The target is the probable chaperone-like protein YdbL from Escherichia coli.

Target sequence: LTLDEARTQGRVGETFYGYLVALKTDAETEKLVADINAERKASYQQLAKQNNVSVDDIAKLAGQKLVARAKPGEYVQGINGKWVRKF

Starting binder sequence: SLSKKELKKEVEKILKGLRKELLKIYKEKKGKGEADFTEEDALKMYQRARKILFKWARESDDPDEALEKARKLAEVAIRIQFLEDIESLRNQ

Predicted structure:
Amino acid sequence: LTLDEARTQGRVGETFYGYLVALKTDAETEKLVADINAERKASYQQLAKQNNVSVDDIAKLAGQKLVARAKPGEYVQGINGKWVRKF
Amino acid sequence: SLSKKELKKEVEKILKGLRKELLKIYKEKKGKGEADFTEEDALKMYQRARKILFKWARESDDPDEALEKARKLAEVAIRIQFLEDIESLRNQ
């Protein structure tokens, strides 16, 4: 399972906090999300150390970029916390 | 040392610079046919950074430290907007 496939199939969603969420409970989707989030966290930690800024604030800025660039049909977190399918 | 009122004023200056720089880089990339995002997306990064910086300014017990961190966050916001490693995180 690739990330692009999972996005297209509605199995994952982007958050405003820089991490994916599994929208399905199958083991393959949950493993993909865990693997991607571990890599993202490592990248955020490196940027945080380099710039003396918290990991969470780095992740929030990354989340804004990732949500903004989601393609039509992909799921993103809405303002009210609900999942929204982009046009 | 800075008061909280002075901190908020300095944060506004940082944010004005951030907005200008994000739009400048967007226009440069659009002119080269390399923009993979819209002007609105760049302004959304600015608004996200604005919320974070004013939260820091409101909550800080040390305005001088908060100002130093605010400058760093603005620099990071620019890096994240244009760094390809964040792009690869989307495509992993």

All structures and effects described here are computed predictions, plausible but untested by experiment.

## Candidate 1: position 91

The first mutation changes the binder's asparagine 91, a loop residue with no steady target contact, to glutamine. Predicted affinity drops, so the starting design remains the parent sequence, the best so far and the basis for the next candidate. Gln91 only grazes the target's Leu3, Asp4 and Arg7, which does little to explain the loss.

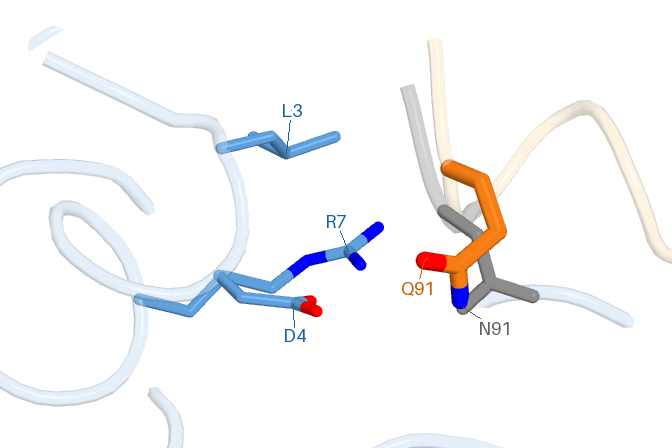
Asparagine 91 (gray) to glutamine (orange), with the target's Leu3, Asp4 and Arg7 in blue. Each close-up shows one of several predicted models, with close polar atoms joined by dashes; only those that persist from model to model count as bonds in the text.

## Candidate 2: position 48

In the binder's second helix, arginine 48 goes to alanine. The arginine hydrogen-bonds to the target backbone at Phe16 and Lys60 and lies against Lys60 and Gln64. Compared with the parent sequence, modelled binding is worse. Ala48 reaches only Gln64, and the binder shifts, probably because a methyl group cannot replace those anchoring hydrogen bonds.

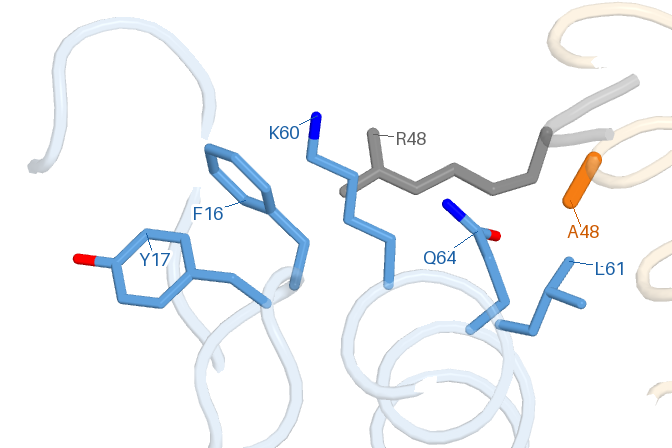
Arginine 48 to alanine, with the target's Phe16, Lys60 and Gln64.

## Candidate 3: positions 48, 52 and 89

This candidate changes arginine 48 to glutamate, isoleucine 52 to arginine and leucine 89 to tyrosine. Arg48 supplies those backbone bonds, Ile52 rests on the target's Asp57, Lys60 and Leu61, and Leu89 meets its Ser43. The trio is expected to bind less well than the parent sequence.

The binder shifts, and Glu48 cannot donate the hydrogen bonds. Arg52 forms a salt bridge with Asp57 but sits near the positive Lys60, while Tyr89 lands on the target's Leu32, Asp35 and Ile36. Losing Arg48 plausibly contributes.

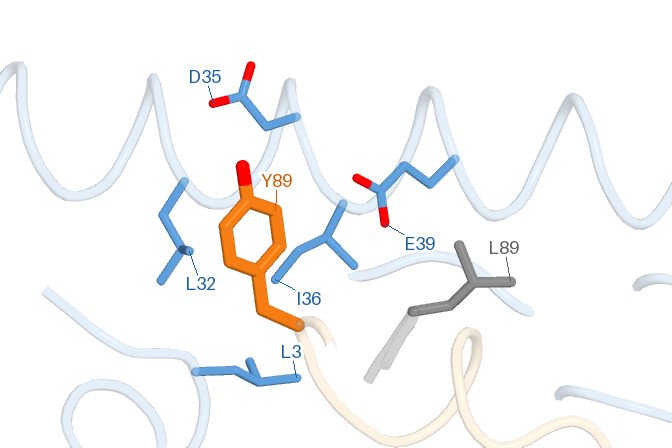
Leucine 89 to tyrosine, old binder overlaid on the new pose, with the target's Leu32, Asp35 and Ile36.

## Candidate 4: positions 44, 77 and 89

Here lysine 44 goes to tyrosine, alanine 77 to isoleucine and leucine 89 to valine. On the target, Lys44 touches Gln64, Ala77 brushes Leu61 and Leu89 meets Ser43. Together the mutations push predicted binding sharply downward. The binder can no longer be placed reliably, so there are no trustworthy contacts to show which is responsible.

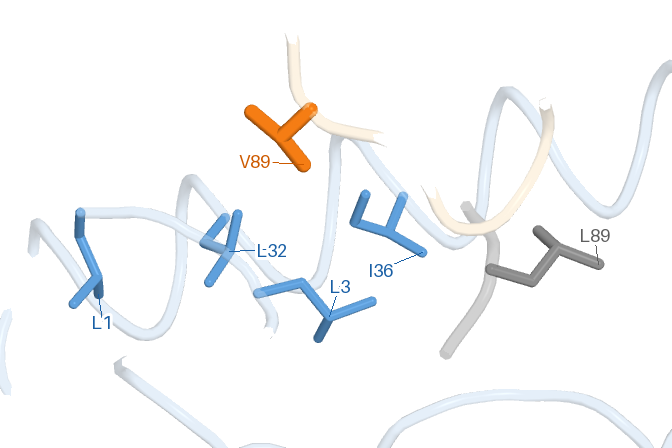
Leucine 89 to valine, old binder overlaid on the new pose, with the target's Leu1, Leu3, Leu32 and Ile36.

## Candidate 5: positions 86 and 90

In the binder's tail, isoleucine 86 goes to valine and arginine 90 to proline. Ile86 sits against the target's Tyr44 and Ala62, while Arg90 just reaches its Arg40. The variant shows essentially unchanged computed binding and is set aside. Val86 now meets the target's Lys65 and Leu66, and Pro90 its Ser43 and Leu47, perhaps an even trade.

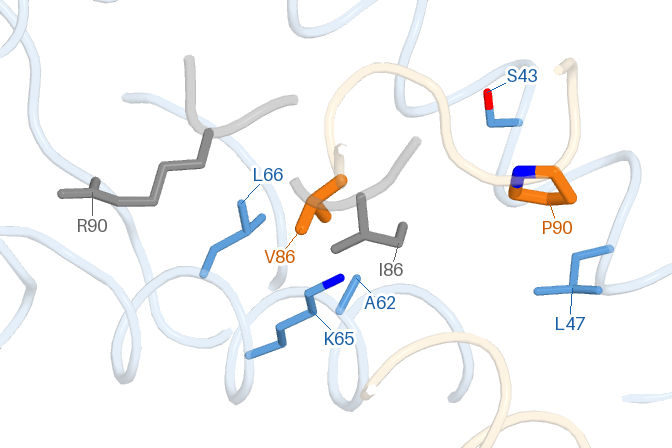
Isoleucine 86 to valine and arginine 90 to proline, old binder overlaid on the new pose, with the target's Ser43, Leu47, Lys65 and Leu66.

## Candidate 6: positions 72 and 86

Lysine 72, which skims the target's Asn51 and Val53, goes to serine, and isoleucine 86, on its Tyr44 and Ala62, to tryptophan. Predicted affinity is probably reduced. Ser72 bonds to the Asn51 backbone and Trp86 adds the target's Leu47. However, the binder's Met45 and Ile80 lose their packing against the target's Lys65, which may outweigh those gains.

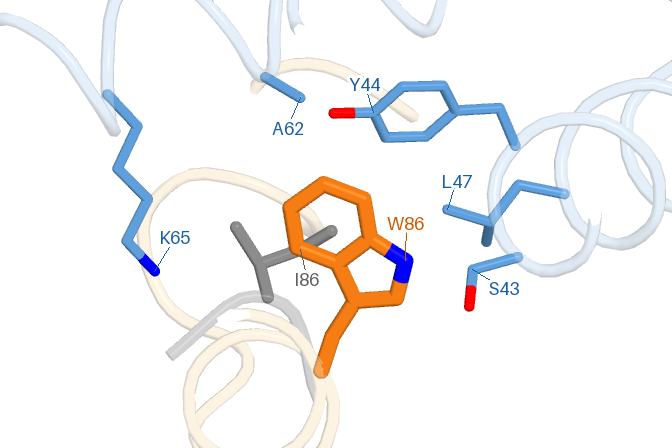
Isoleucine 86 to tryptophan, with the target's Tyr44, Leu47 and Ala62.

## Candidate 7: positions 76 and 90

Valine 76 goes to isoleucine and arginine 90 to proline. Val76, in the third helix, contacts the target's Asn51 and Ile58, and Arg90 grazes its Arg40. Modelled binding is better than the parent's, making this the new parent sequence.

Ile76 keeps the same partners, and Pro90 has no steady ones. The extra carbon at 76 may fill space more snugly, or proline may stiffen the tail, but neither mutation is tested alone.

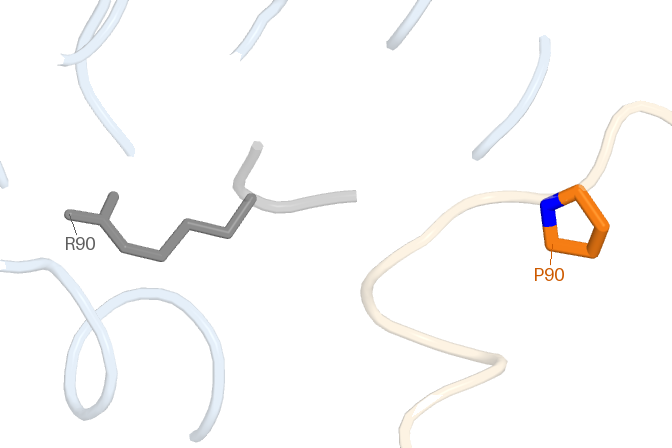
Arginine 90 to proline, old binder overlaid on the new pose, with no target residue close enough to draw.

## Candidate 8: position 37

Phenylalanine 37, a loop residue leaning on the target's Arg69, goes to glutamate. The resulting binder is predicted to be on par with the parent sequence, which stays. Glu37 makes no lasting contact, but new backbone hydrogen bonds from the binder's Gln81 and Glu84 may compensate.

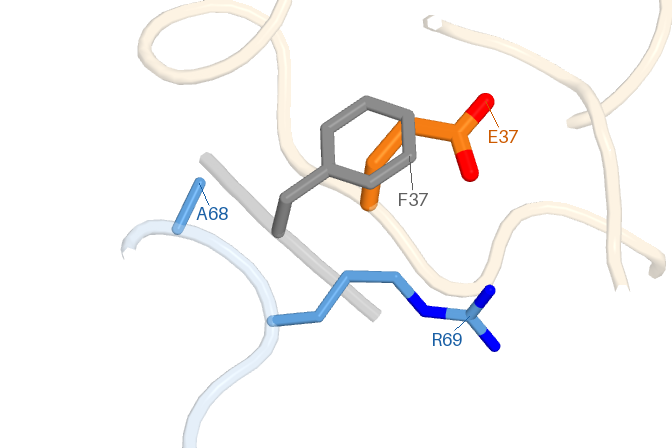
Phenylalanine 37 to glutamate, with the target's Ala68 and Arg69.

## Candidate 9: position 48

Arginine 48 to alanine returns in the current parent sequence, where the arginine engages the target's Phe16, Lys60 and Gln64. The mutation drives computed binding down. The binder shifts again, with Ala48 touching only Gln64. A new salt bridge from its Lys55 to the target's Asp57 apparently cannot replace the lost hydrogen bonds.

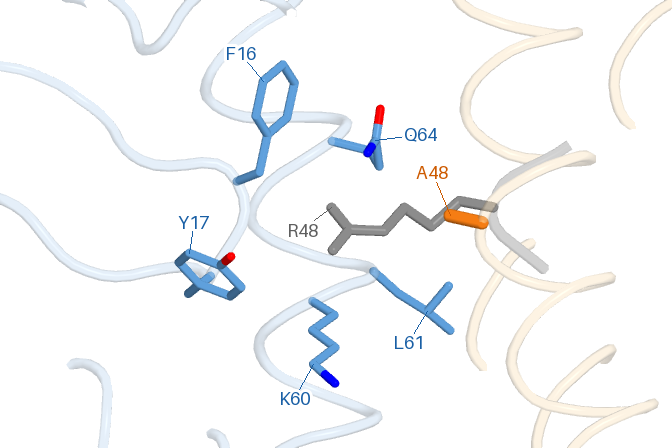
Arginine 48 to alanine, with the target's Phe16, Tyr17, Lys60, Leu61 and Gln64.

## Candidate 10: positions 45 and 48

This candidate pairs methionine 45 to asparagine with arginine 48 to alanine. Met45 spans the target's Leu61, Gln64 and Lys65, a helical turn from Arg48 and its backbone bonds. The variant shows far poorer predicted binding, with no dependable placement on the target. The loss exceeds that from Ala48 alone, suggesting that a short, polar asparagine is a poor substitute for methionine here.

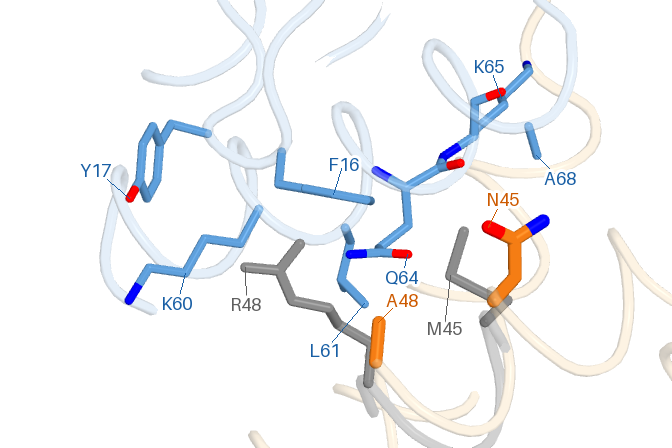
Methionine 45 to asparagine and arginine 48 to alanine, with the target's Phe16, Lys60, Leu61, Gln64 and Lys65.

## Candidate 11: positions 36 and 42

Aspartate 36, salt-bridged to the target's Arg69, goes to lysine, and alanine 42, with no steady target contact, to valine. Expected affinity is about the same, and neither is kept. Lys36 puts a positive charge beside Arg69, but the binder's Phe37 gains contact with the target's Lys65 and Ala68, possibly offsetting the cost.

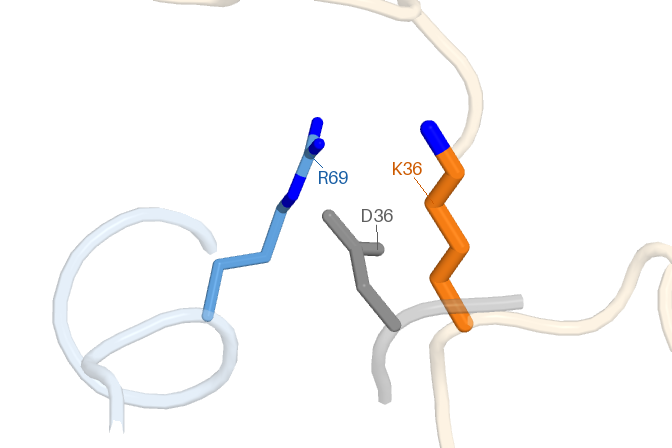
Aspartate 36 to lysine, with the target's Arg69.

## Candidate 12: position 83

Leucine 83, whose backbone hydrogen-bonds to the target's Lys65, goes to alanine. This candidate beats the parent sequence in predicted binding and replaces it. The bond survives, the binder's Ile86 gains a backbone hydrogen bond to the target's Ser43, and Pro90 in the tail meets the target's Leu47. A smaller side chain may let the loop settle closer.

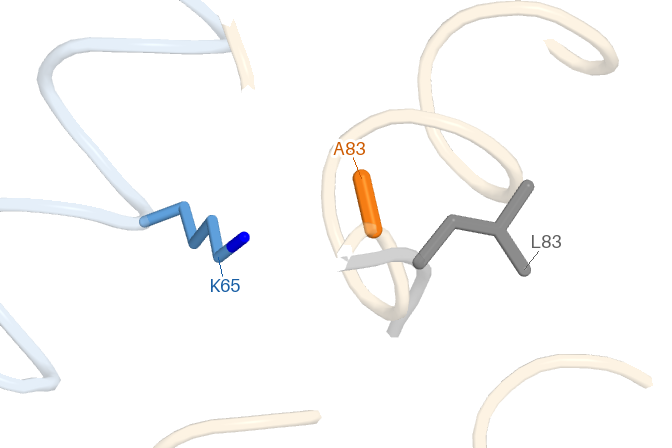
Leucine 83 to alanine, with the target's Lys65.

## Candidate 13: position 56

Tryptophan 56 goes to glutamate in the second helix. The tryptophan covers the target's Val53 and Asp57 and hydrogen-bonds to the latter. In modelled binding the candidate is superior to the parent sequence, so Glu56 is carried forward.

Its own contacts don't explain this, since it sits beside the equally negative Asp57. The binder's Leu73 moves from the target's Leu61 to Val53 and Asp57, so removing the bulky ring may allow a better fit.

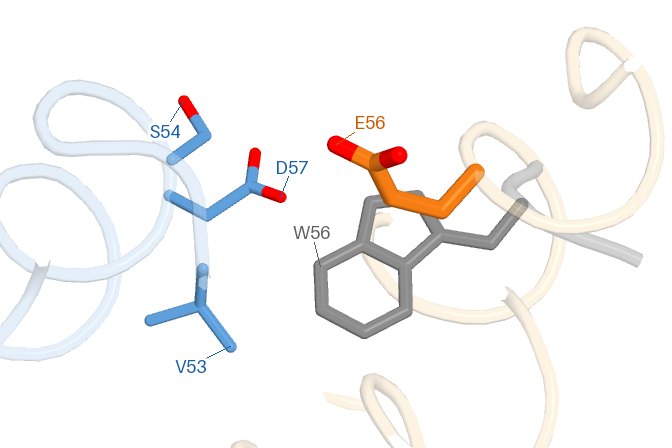
Tryptophan 56 to glutamate, with the target's Val53, Ser54 and Asp57.

## Candidate 14: positions 41, 72 and 83

Aspartate 41 goes to methionine, lysine 72 to glutamine and alanine 83 to aspartate. On the target, Asp41 touches Ala68, Lys72 skims Asn51 and Val53, and Ala83 bonds to Lys65. The combination lowers predicted binding and is dropped.

The new residues keep similar partners, but the binder's Asp36 loses its salt bridge and Ile52 leaves the target's Lys60. No single mutation can be blamed.

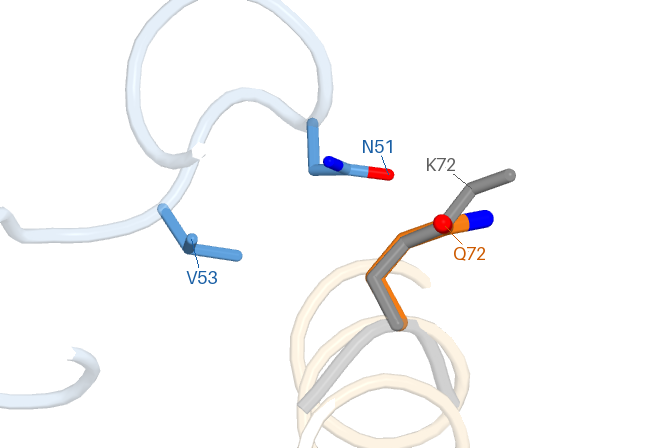
Lysine 72 to glutamine, with the target's Asn51 and Val53.

## Candidate 15: positions 36, 86 and 88

Aspartate 36 goes to lysine, isoleucine 86 to valine and serine 88 to asparagine. Asp36 pairs with the target's Arg69, Ile86 contacts its Ser43, Tyr44, Ala62, Lys65 and Leu66, and Ser88 has no steady partner. The variant shows slightly better computed binding, and all three mutations are kept.

Lys36 sits near Arg69, Val86 trades Lys65 for the target's Arg40, and Asn88 brushes Ser43. The binder's Leu89 gains a backbone bond to Ser43 and contact with Tyr44. A better-seated tail may account for the small gain.

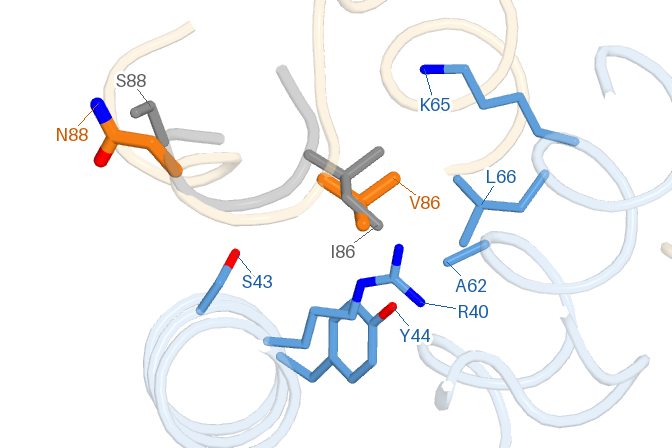
Isoleucine 86 to valine and serine 88 to asparagine, with the target's Arg40, Ser43, Tyr44, Ala62 and Leu66.

## What YdbL wants from a binder

Candidate 15 is the best overall, predicted to bind far better than the start. It carries Lys36, Glu56, Ile76, Ala83, Val86, Asn88 and Pro90.

Final binder sequence: SLSKKELKKEVEKILKGLRKELLKIYKEKKGKGEAKFTEEDALKMYQRARKILFKEARESDDPDEALEKARKLAEIAIRIQFAEDVENLPNQ

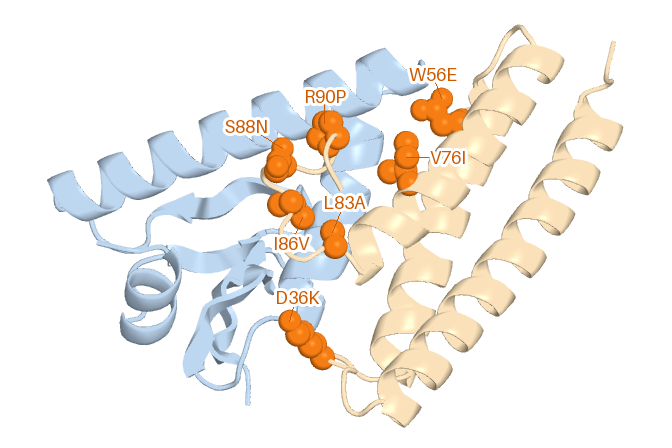
The final complex, with the target pale blue, the binder pale orange and side chains that differ from the start as orange spheres.

The predictions favor arginine at binder position 48, long enough to donate hydrogen bonds to the target backbone. Around it they favor nonpolar side chains: Met45, Ile52 and Ile80 on the target's Leu61, and Ile76 against its Leu47 and Ile58. In the tail, they favor a small residue at 83 and an aliphatic one at 86, with backbone bonds to the target's Ser43 and Lys65. Glutamate is preferred over tryptophan at 56, while positions 36 and 37 appear tolerant.

Above all, the predictions argue against replacing Arg48, especially together with Met45. They also caution against designing by charge alone, since the best candidate puts like charges beside both Asp57 and Arg69 of the target.